Substitutions in an antibody Fv directed at an ArsR family transcriptional regulator

The binder, an antibody Fv, covered a surface of helices and adjoining loops on an ArsR family transcriptional regulator from the Bacteroidota/Chlorobiota group. This surface mixed lysines and polar groups with exposed hydrophobic side chains. All structures and binding effects described here were predicted by computation, not measured in a laboratory.

Target sequence: MNLRIATEIGKCLSNKIRFQILEWLKEPEKHFPPHETLKHFNDGVCVTYIQEKTGLSQSTISTYLTNMEKCGLLISTRHGKWSYLKRNEATIKAFTEYLT

Starting binder: VH: EVQLQQSGPELVQPGASVKISCKTSGYSFTDDMLHWVKQSHGKSLEWIGGILTEDDYTSYKQSFKDKATLTVDKSSSTAYMELNSLTSEDSAVYYCATHDLEYWGQGTLVTVSA VL: DILLTQSPAILSVSPGERVSFSCRASQSILFDLHWFQQRINGSPRLLIEYATKLESGIPSRFSGSGSGTDFTLTINSVESEDIADYYCQQPNKFPLTFGSGTKLEIK

Numbering ran sequentially along each chain, not by an antibody convention. Binder residues are marked heavy-chain or light-chain, and unmarked residues belong to the target. Each mutant was built on and compared with the best design so far, called the template.

The predicted result for heavy-chain M33I was an improvement. In CDR-H1, the methionine had rested against Leu56, whereas isoleucine reached both Leu56 and Ile17, suggesting that its branched shape fitted this hydrophobic pair better. Heavy-chain Asp32 also gained a salt bridge to Lys16, while heavy-chain Asp31 lost contact with Ser14. This mutant became the template.

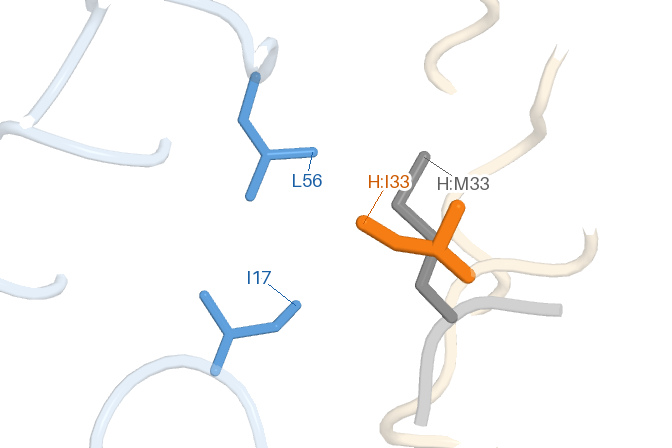
Heavy-chain M33I beside Ile17 and Leu56, with the old side chain gray, the new one orange and target residues blue. The close-ups each come from a single predicted structure, whose polar contacts are dashed; the text goes by what most predictions agree on, which may be fewer bonds.

With light-chain F94Y applied, predicted binding stayed flat. Either ring lay against Thr54 and Gly55 from CDR-L3, and the added hydroxyl found no new partner. The template was retained.

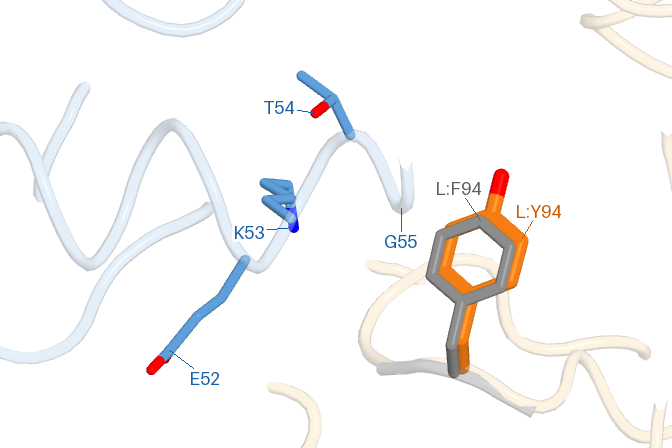
Light-chain F94Y with Glu52, Lys53, Thr54 and Gly55.

According to the prediction, heavy-chain L52R + Y57A + light-chain Y50H bound far worse than the template. The mutant could not be placed reliably on the target. Previously, heavy-chain Leu52 and Tyr57 in CDR-H2 had covered Leu56, the tyrosine also touching Ser57, while light-chain Tyr50 in CDR-L2 had hydrogen-bonded to Trp24 and leaned on His31. A charge beside Leu56 or the loss of either tyrosine could have been responsible.

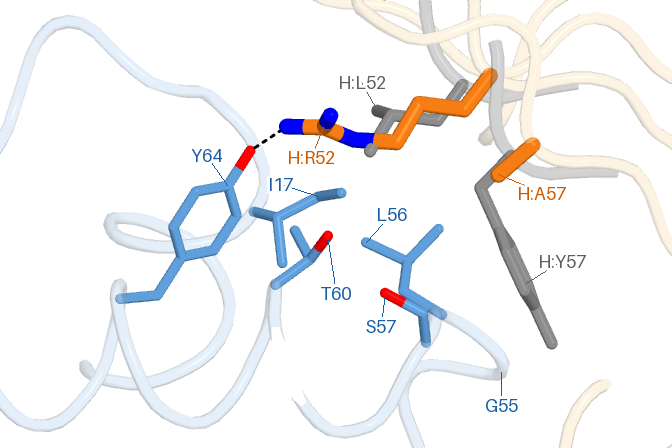
Heavy-chain L52R + Y57A near Ile17, Leu56 and Ser57.

When light-chain L30R + D32H + P91A was introduced, the modelled complex was much weaker. Its geometry was uncertain. In CDR-L1, light-chain Leu30 had contacted Lys30, His31 and Phe32, and light-chain Asp32 had formed a hydrogen bond to His31 and a salt bridge to Lys53. Light-chain Pro91 had only grazed Lys53. Removing an acid and adding arginine plausibly suited this lysine-bearing patch poorly.

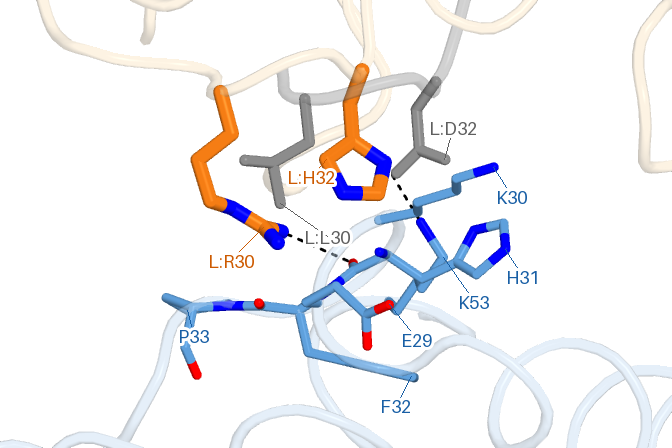
Light-chain L30R + D32H near Lys30, His31, Phe32 and Lys53.

Introducing heavy-chain L52F + E54K + D55S gave far looser predicted binding. No dependable binding mode emerged. Besides enlarging the residue against Leu56, the mutant removed two CDR-H2 carboxylates, heavy-chain Glu54 and Asp55, which had hydrogen-bonded to Tyr64 and Thr60, respectively. Lysine could not accept such a bond and serine was shorter, but the individual costs were not separated.

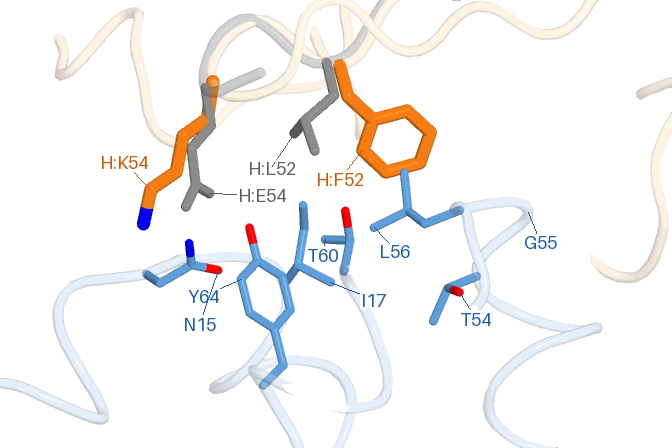
Heavy-chain L52F + E54K, overlaid on the template's pose, near Asn15, Leu56 and Tyr64.

For heavy-chain Y27W + light-chain D32V + Y50F, the computed result was a large setback. The complex could not be modelled with confidence. Heavy-chain Tyr27 had merely brushed Lys16, whereas the light-chain substitutions removed the groups that had bonded to His31, Lys53 and Trp24, making them the likelier causes.

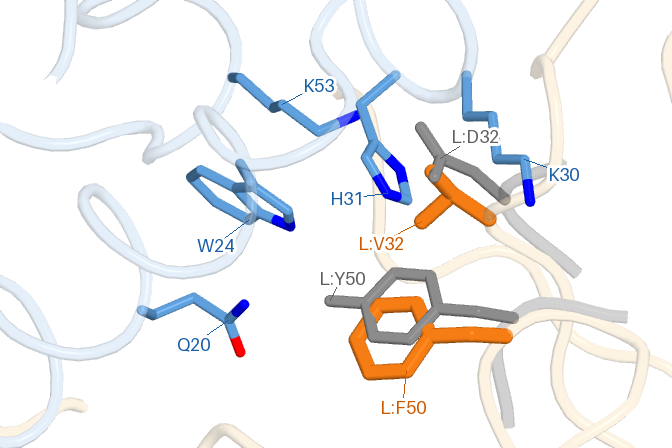
Light-chain D32V + Y50F, overlaid on the template's pose, near Trp24, His31 and Lys53.

With light-chain N92L applied, predicted binding went down. The CDR-L3 asparagine had lightly touched His31 and Lys53, and leucine added only a faint contact with Glu52. These small differences did not explain the loss, and the substitution was dropped.

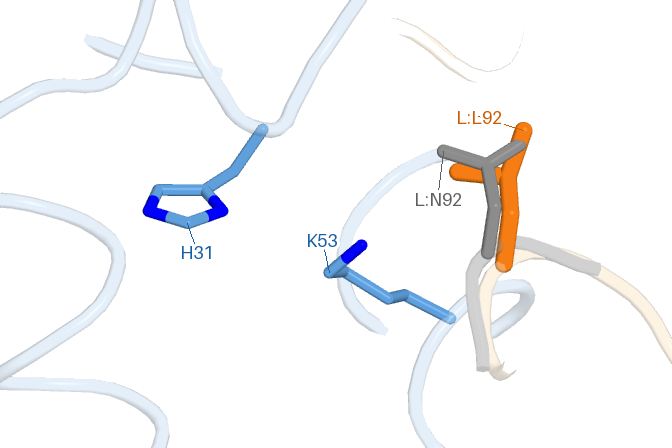
Light-chain N92L beside His31 and Lys53.

In the prediction, heavy-chain L52S bound about as well as the template. Serine scarcely reached Leu56, against which the leucine had packed, so that contact appeared dispensable. Leucine nevertheless stayed in the template.

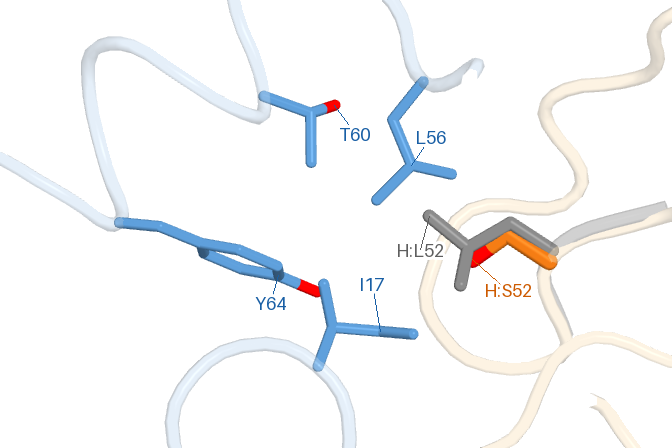
Heavy-chain L52S near Ile17, Leu56, Thr60 and Tyr64.

When heavy-chain S59E + light-chain F31M + D32T was introduced, the computed complex was far weaker. The binder had no well-defined placement. Heavy-chain Ser59 had only skimmed Gly55, but light-chain Phe31 had packed against Lys30 and shared a backbone hydrogen bond with it. Threonine at light-chain position 32 also lacked the charge to pair with Lys53, a plausible contributor to the loss.

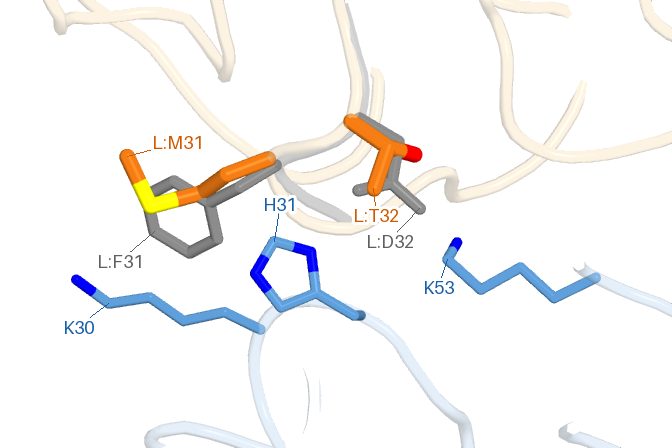
Light-chain F31M + D32T, overlaid on the template's pose, near Lys30, His31 and Lys53.

Introducing light-chain L30I loosened predicted binding. Isoleucine kept the leucine's contacts with Lys30, His31 and Phe32 and added Pro33, so lost packing was not an evident cause. Branching close to the backbone may have suited this loop less well.

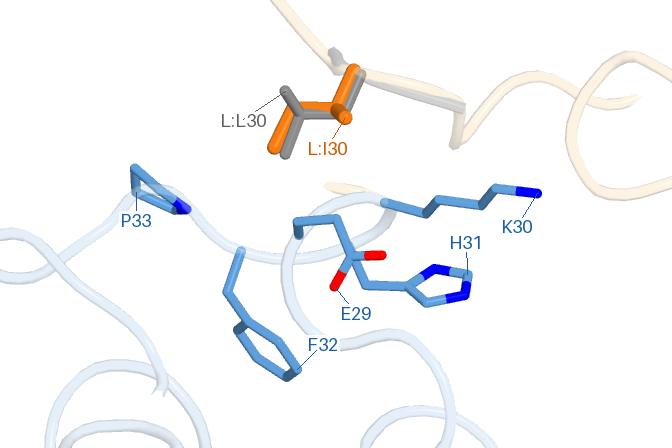
Light-chain L30I against Lys30, His31, Phe32 and Pro33.

The predicted outcome of light-chain L30Y + N92F + F94Y was an improvement. Light-chain Tyr30 lay against Lys30, Phe32 and Pro33, giving up the leucine's contact with His31. Light-chain Phe92 replaced the asparagine's glancing contacts with a backbone hydrogen bond to Lys53, and light-chain Tyr94 stayed on Thr54 and Gly55. Since F94Y alone had been neutral, the gain probably involved one or both of the other new rings. All three substitutions entered the template.

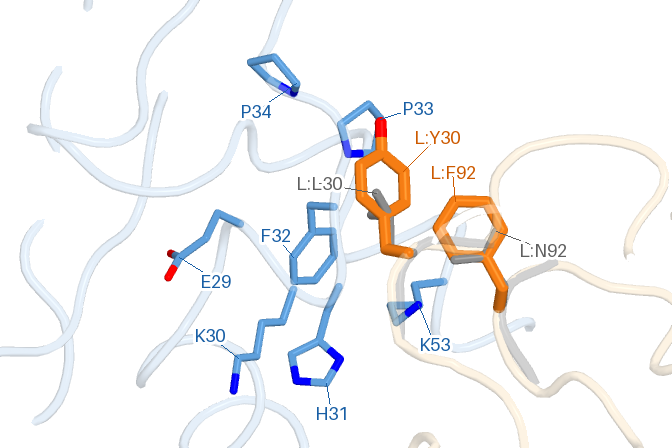
Light-chain L30Y + N92F near Lys30, Phe32, Pro33 and Lys53.

With light-chain D32V applied alone, predicted binding fell sharply. No trustworthy complex was obtained. Valine could supply neither the hydrogen bond to His31 nor the salt bridge to Lys53. Loss of this aspartate might therefore have sufficed to undermine the earlier combinations that replaced it.

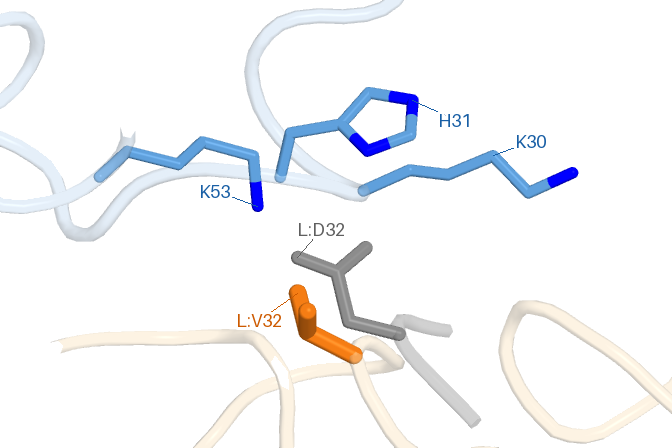
Light-chain D32V near Lys30, His31 and Lys53.

According to the model, light-chain D32E bound worse than the template. Glutamate preserved both polar interactions and also packed against His31, and heavy-chain Asp100 gained a salt bridge to Lys16. However, light-chain Tyr30 lost contact with Lys30, and light-chain Phe92 lost its backbone bond to Lys53. The extra methylene probably displaced its neighbors, so aspartate was kept.

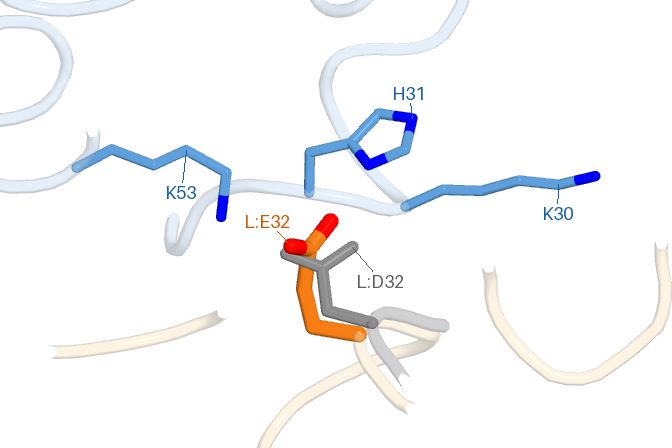
Light-chain D32E beside Lys30, His31 and Lys53.

When heavy-chain D56S was introduced, the modelled complex was essentially as tight as before. Neither residue at this CDR-H2 position made lasting contact with the target. Heavy-chain Glu54 lost a hydrogen bond to Asn15 without apparent cost, and the template stood.

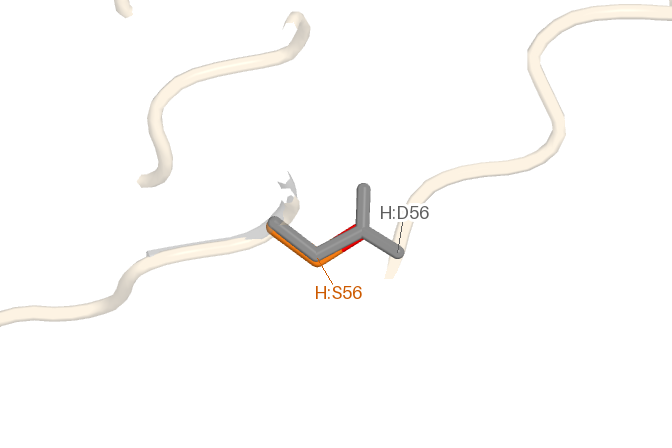
Heavy-chain D56S, with no target residue close enough to be drawn.

Introducing heavy-chain L52F + light-chain Y30N + D32F led to much looser predicted binding. The binder's position was unresolved. The mutant put a larger group beside Leu56, removed the ring lying on Lys30, Phe32 and Pro33, and eliminated the carboxylate serving His31 and Lys53. That last change alone could plausibly have accounted for the result.

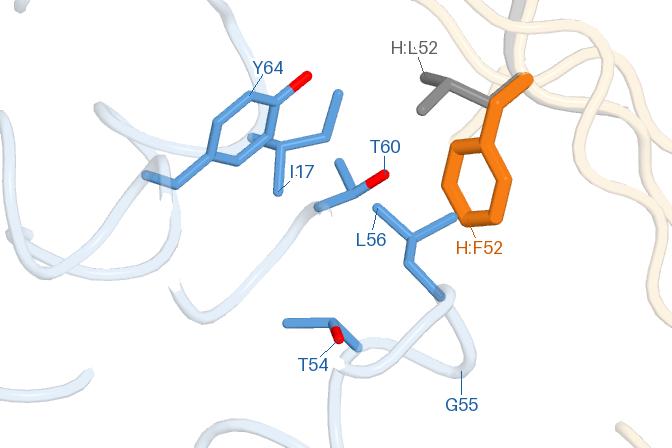
Heavy-chain L52F, overlaid on the template's pose, near Ile17, Leu56 and Tyr64.

For heavy-chain S28D + L34I + E102D, the predicted change was neutral. None of the original residues had engaged the target consistently, and of their replacements only heavy-chain Asp102 in CDR-H3 brushed Lys16. The substitutions were not carried forward.

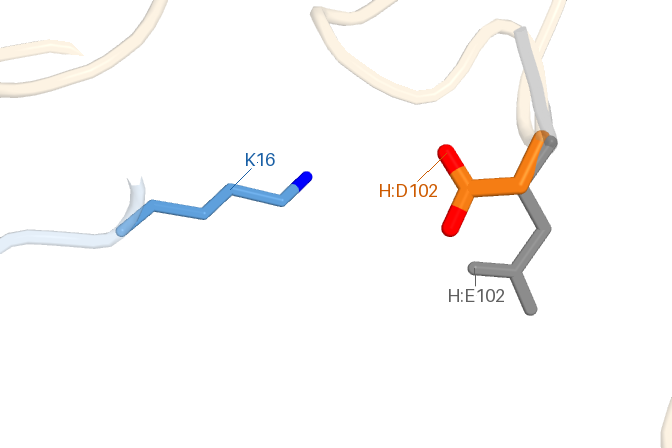
Heavy-chain E102D near Lys16.

With heavy-chain L52F + D55L + light-chain Y30H applied, predicted binding dropped steeply. Heavy-chain Phe52 reached Ile17 as well as Leu56, but heavy-chain Leu55 lost the hydrogen bond to Thr60, and heavy-chain Glu54 lost its bond and packing with Tyr64. Light-chain His30 bonded to the Glu29 backbone and kept Lys30 and Phe32, but not Pro33. The new contacts apparently did not offset the disrupted CDR-H2 polar network, although no single substitution could be blamed.

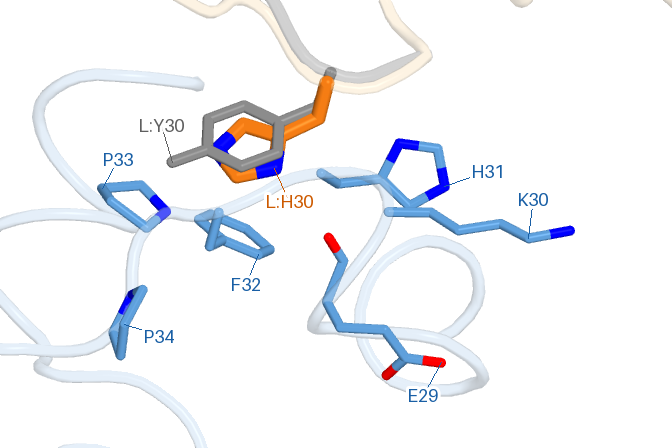
Light-chain Y30H near Glu29, Lys30, Phe32 and Pro33.

By the prediction, light-chain I29V bound much like the template. Neither side chain at this CDR-L1 position had a persistent target contact. Heavy-chain Asp100 gained packing and a salt bridge with Lys16 without a clear benefit, and the substitution was not kept.

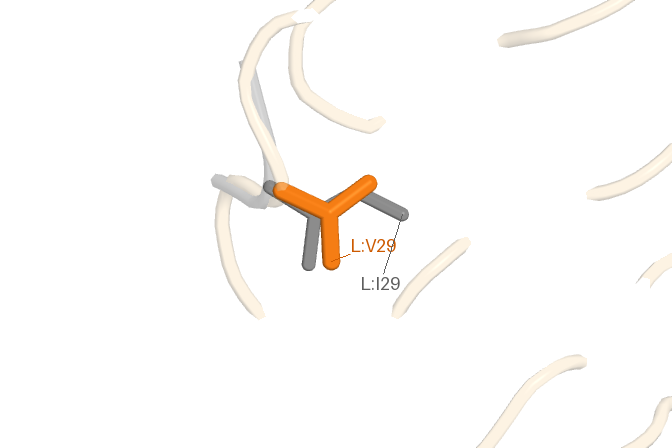
Light-chain I29V, with no target residue near enough to be drawn.

The best design overall carried heavy-chain M33I + light-chain L30Y + N92F + F94Y. It was predicted to bind better than the starting Fv, and its interface was modelled with confidence.

Final binder: VH: EVQLQQSGPELVQPGASVKISCKTSGYSFTDDILHWVKQSHGKSLEWIGGILTEDDYTSYKQSFKDKATLTVDKSSSTAYMELNSLTSEDSAVYYCATHDLEYWGQGTLVTVSA VL: DILLTQSPAILSVSPGERVSFSCRASQSIYFDLHWFQQRINGSPRLLIEYATKLESGIPSRFSGSGSGTDFTLTINSVESEDIADYYCQQPFKYPLTFGSGTKLEIK

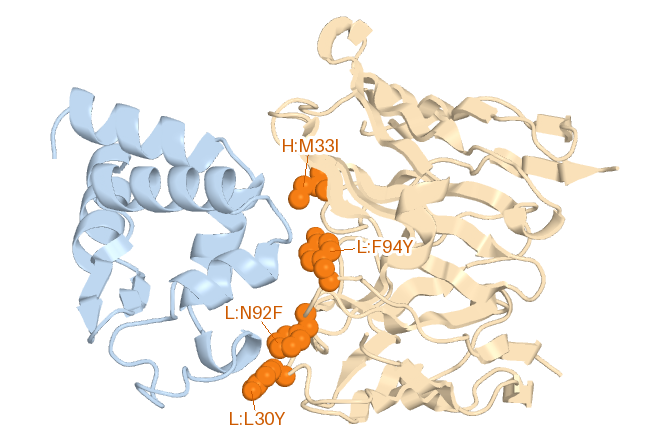
The whole final complex, with the target pale blue, the binder pale orange and side chains that differ from the start as orange spheres.

On the light-chain side, the predictions favored aspartate at position 32 against His31 and Lys53, where both charge and length appeared to matter. They also favored tyrosine at light-chain position 30, over Lys30, Phe32 and Pro33, together with phenylalanine at 92, although neither was tested alone. Light-chain position 94 accepted phenylalanine or tyrosine against Thr54 and Gly55.

On the heavy-chain side, the predictions favored isoleucine at position 33, spanning Ile17 and Leu56, and tolerated leucine or serine at 52. The best design also retained heavy-chain Asp32 against Lys16, heavy-chain Glu54 and Asp55 bonded to Asn15, Tyr64 and Thr60, and the rings of heavy-chain Tyr57 and light-chain Phe31 and Tyr50. None of these was substituted alone, so their individual importance remained uncertain.

The predictions argued against neutralizing or lengthening light-chain Asp32, against light-chain L30I or N92L, and, less certainly, against combinations that placed a bulky residue at heavy-chain position 52 or removed the acids at 54 and 55. Additional contacts did not by themselves improve predicted binding, and substitutions at the margins offered no clear gain.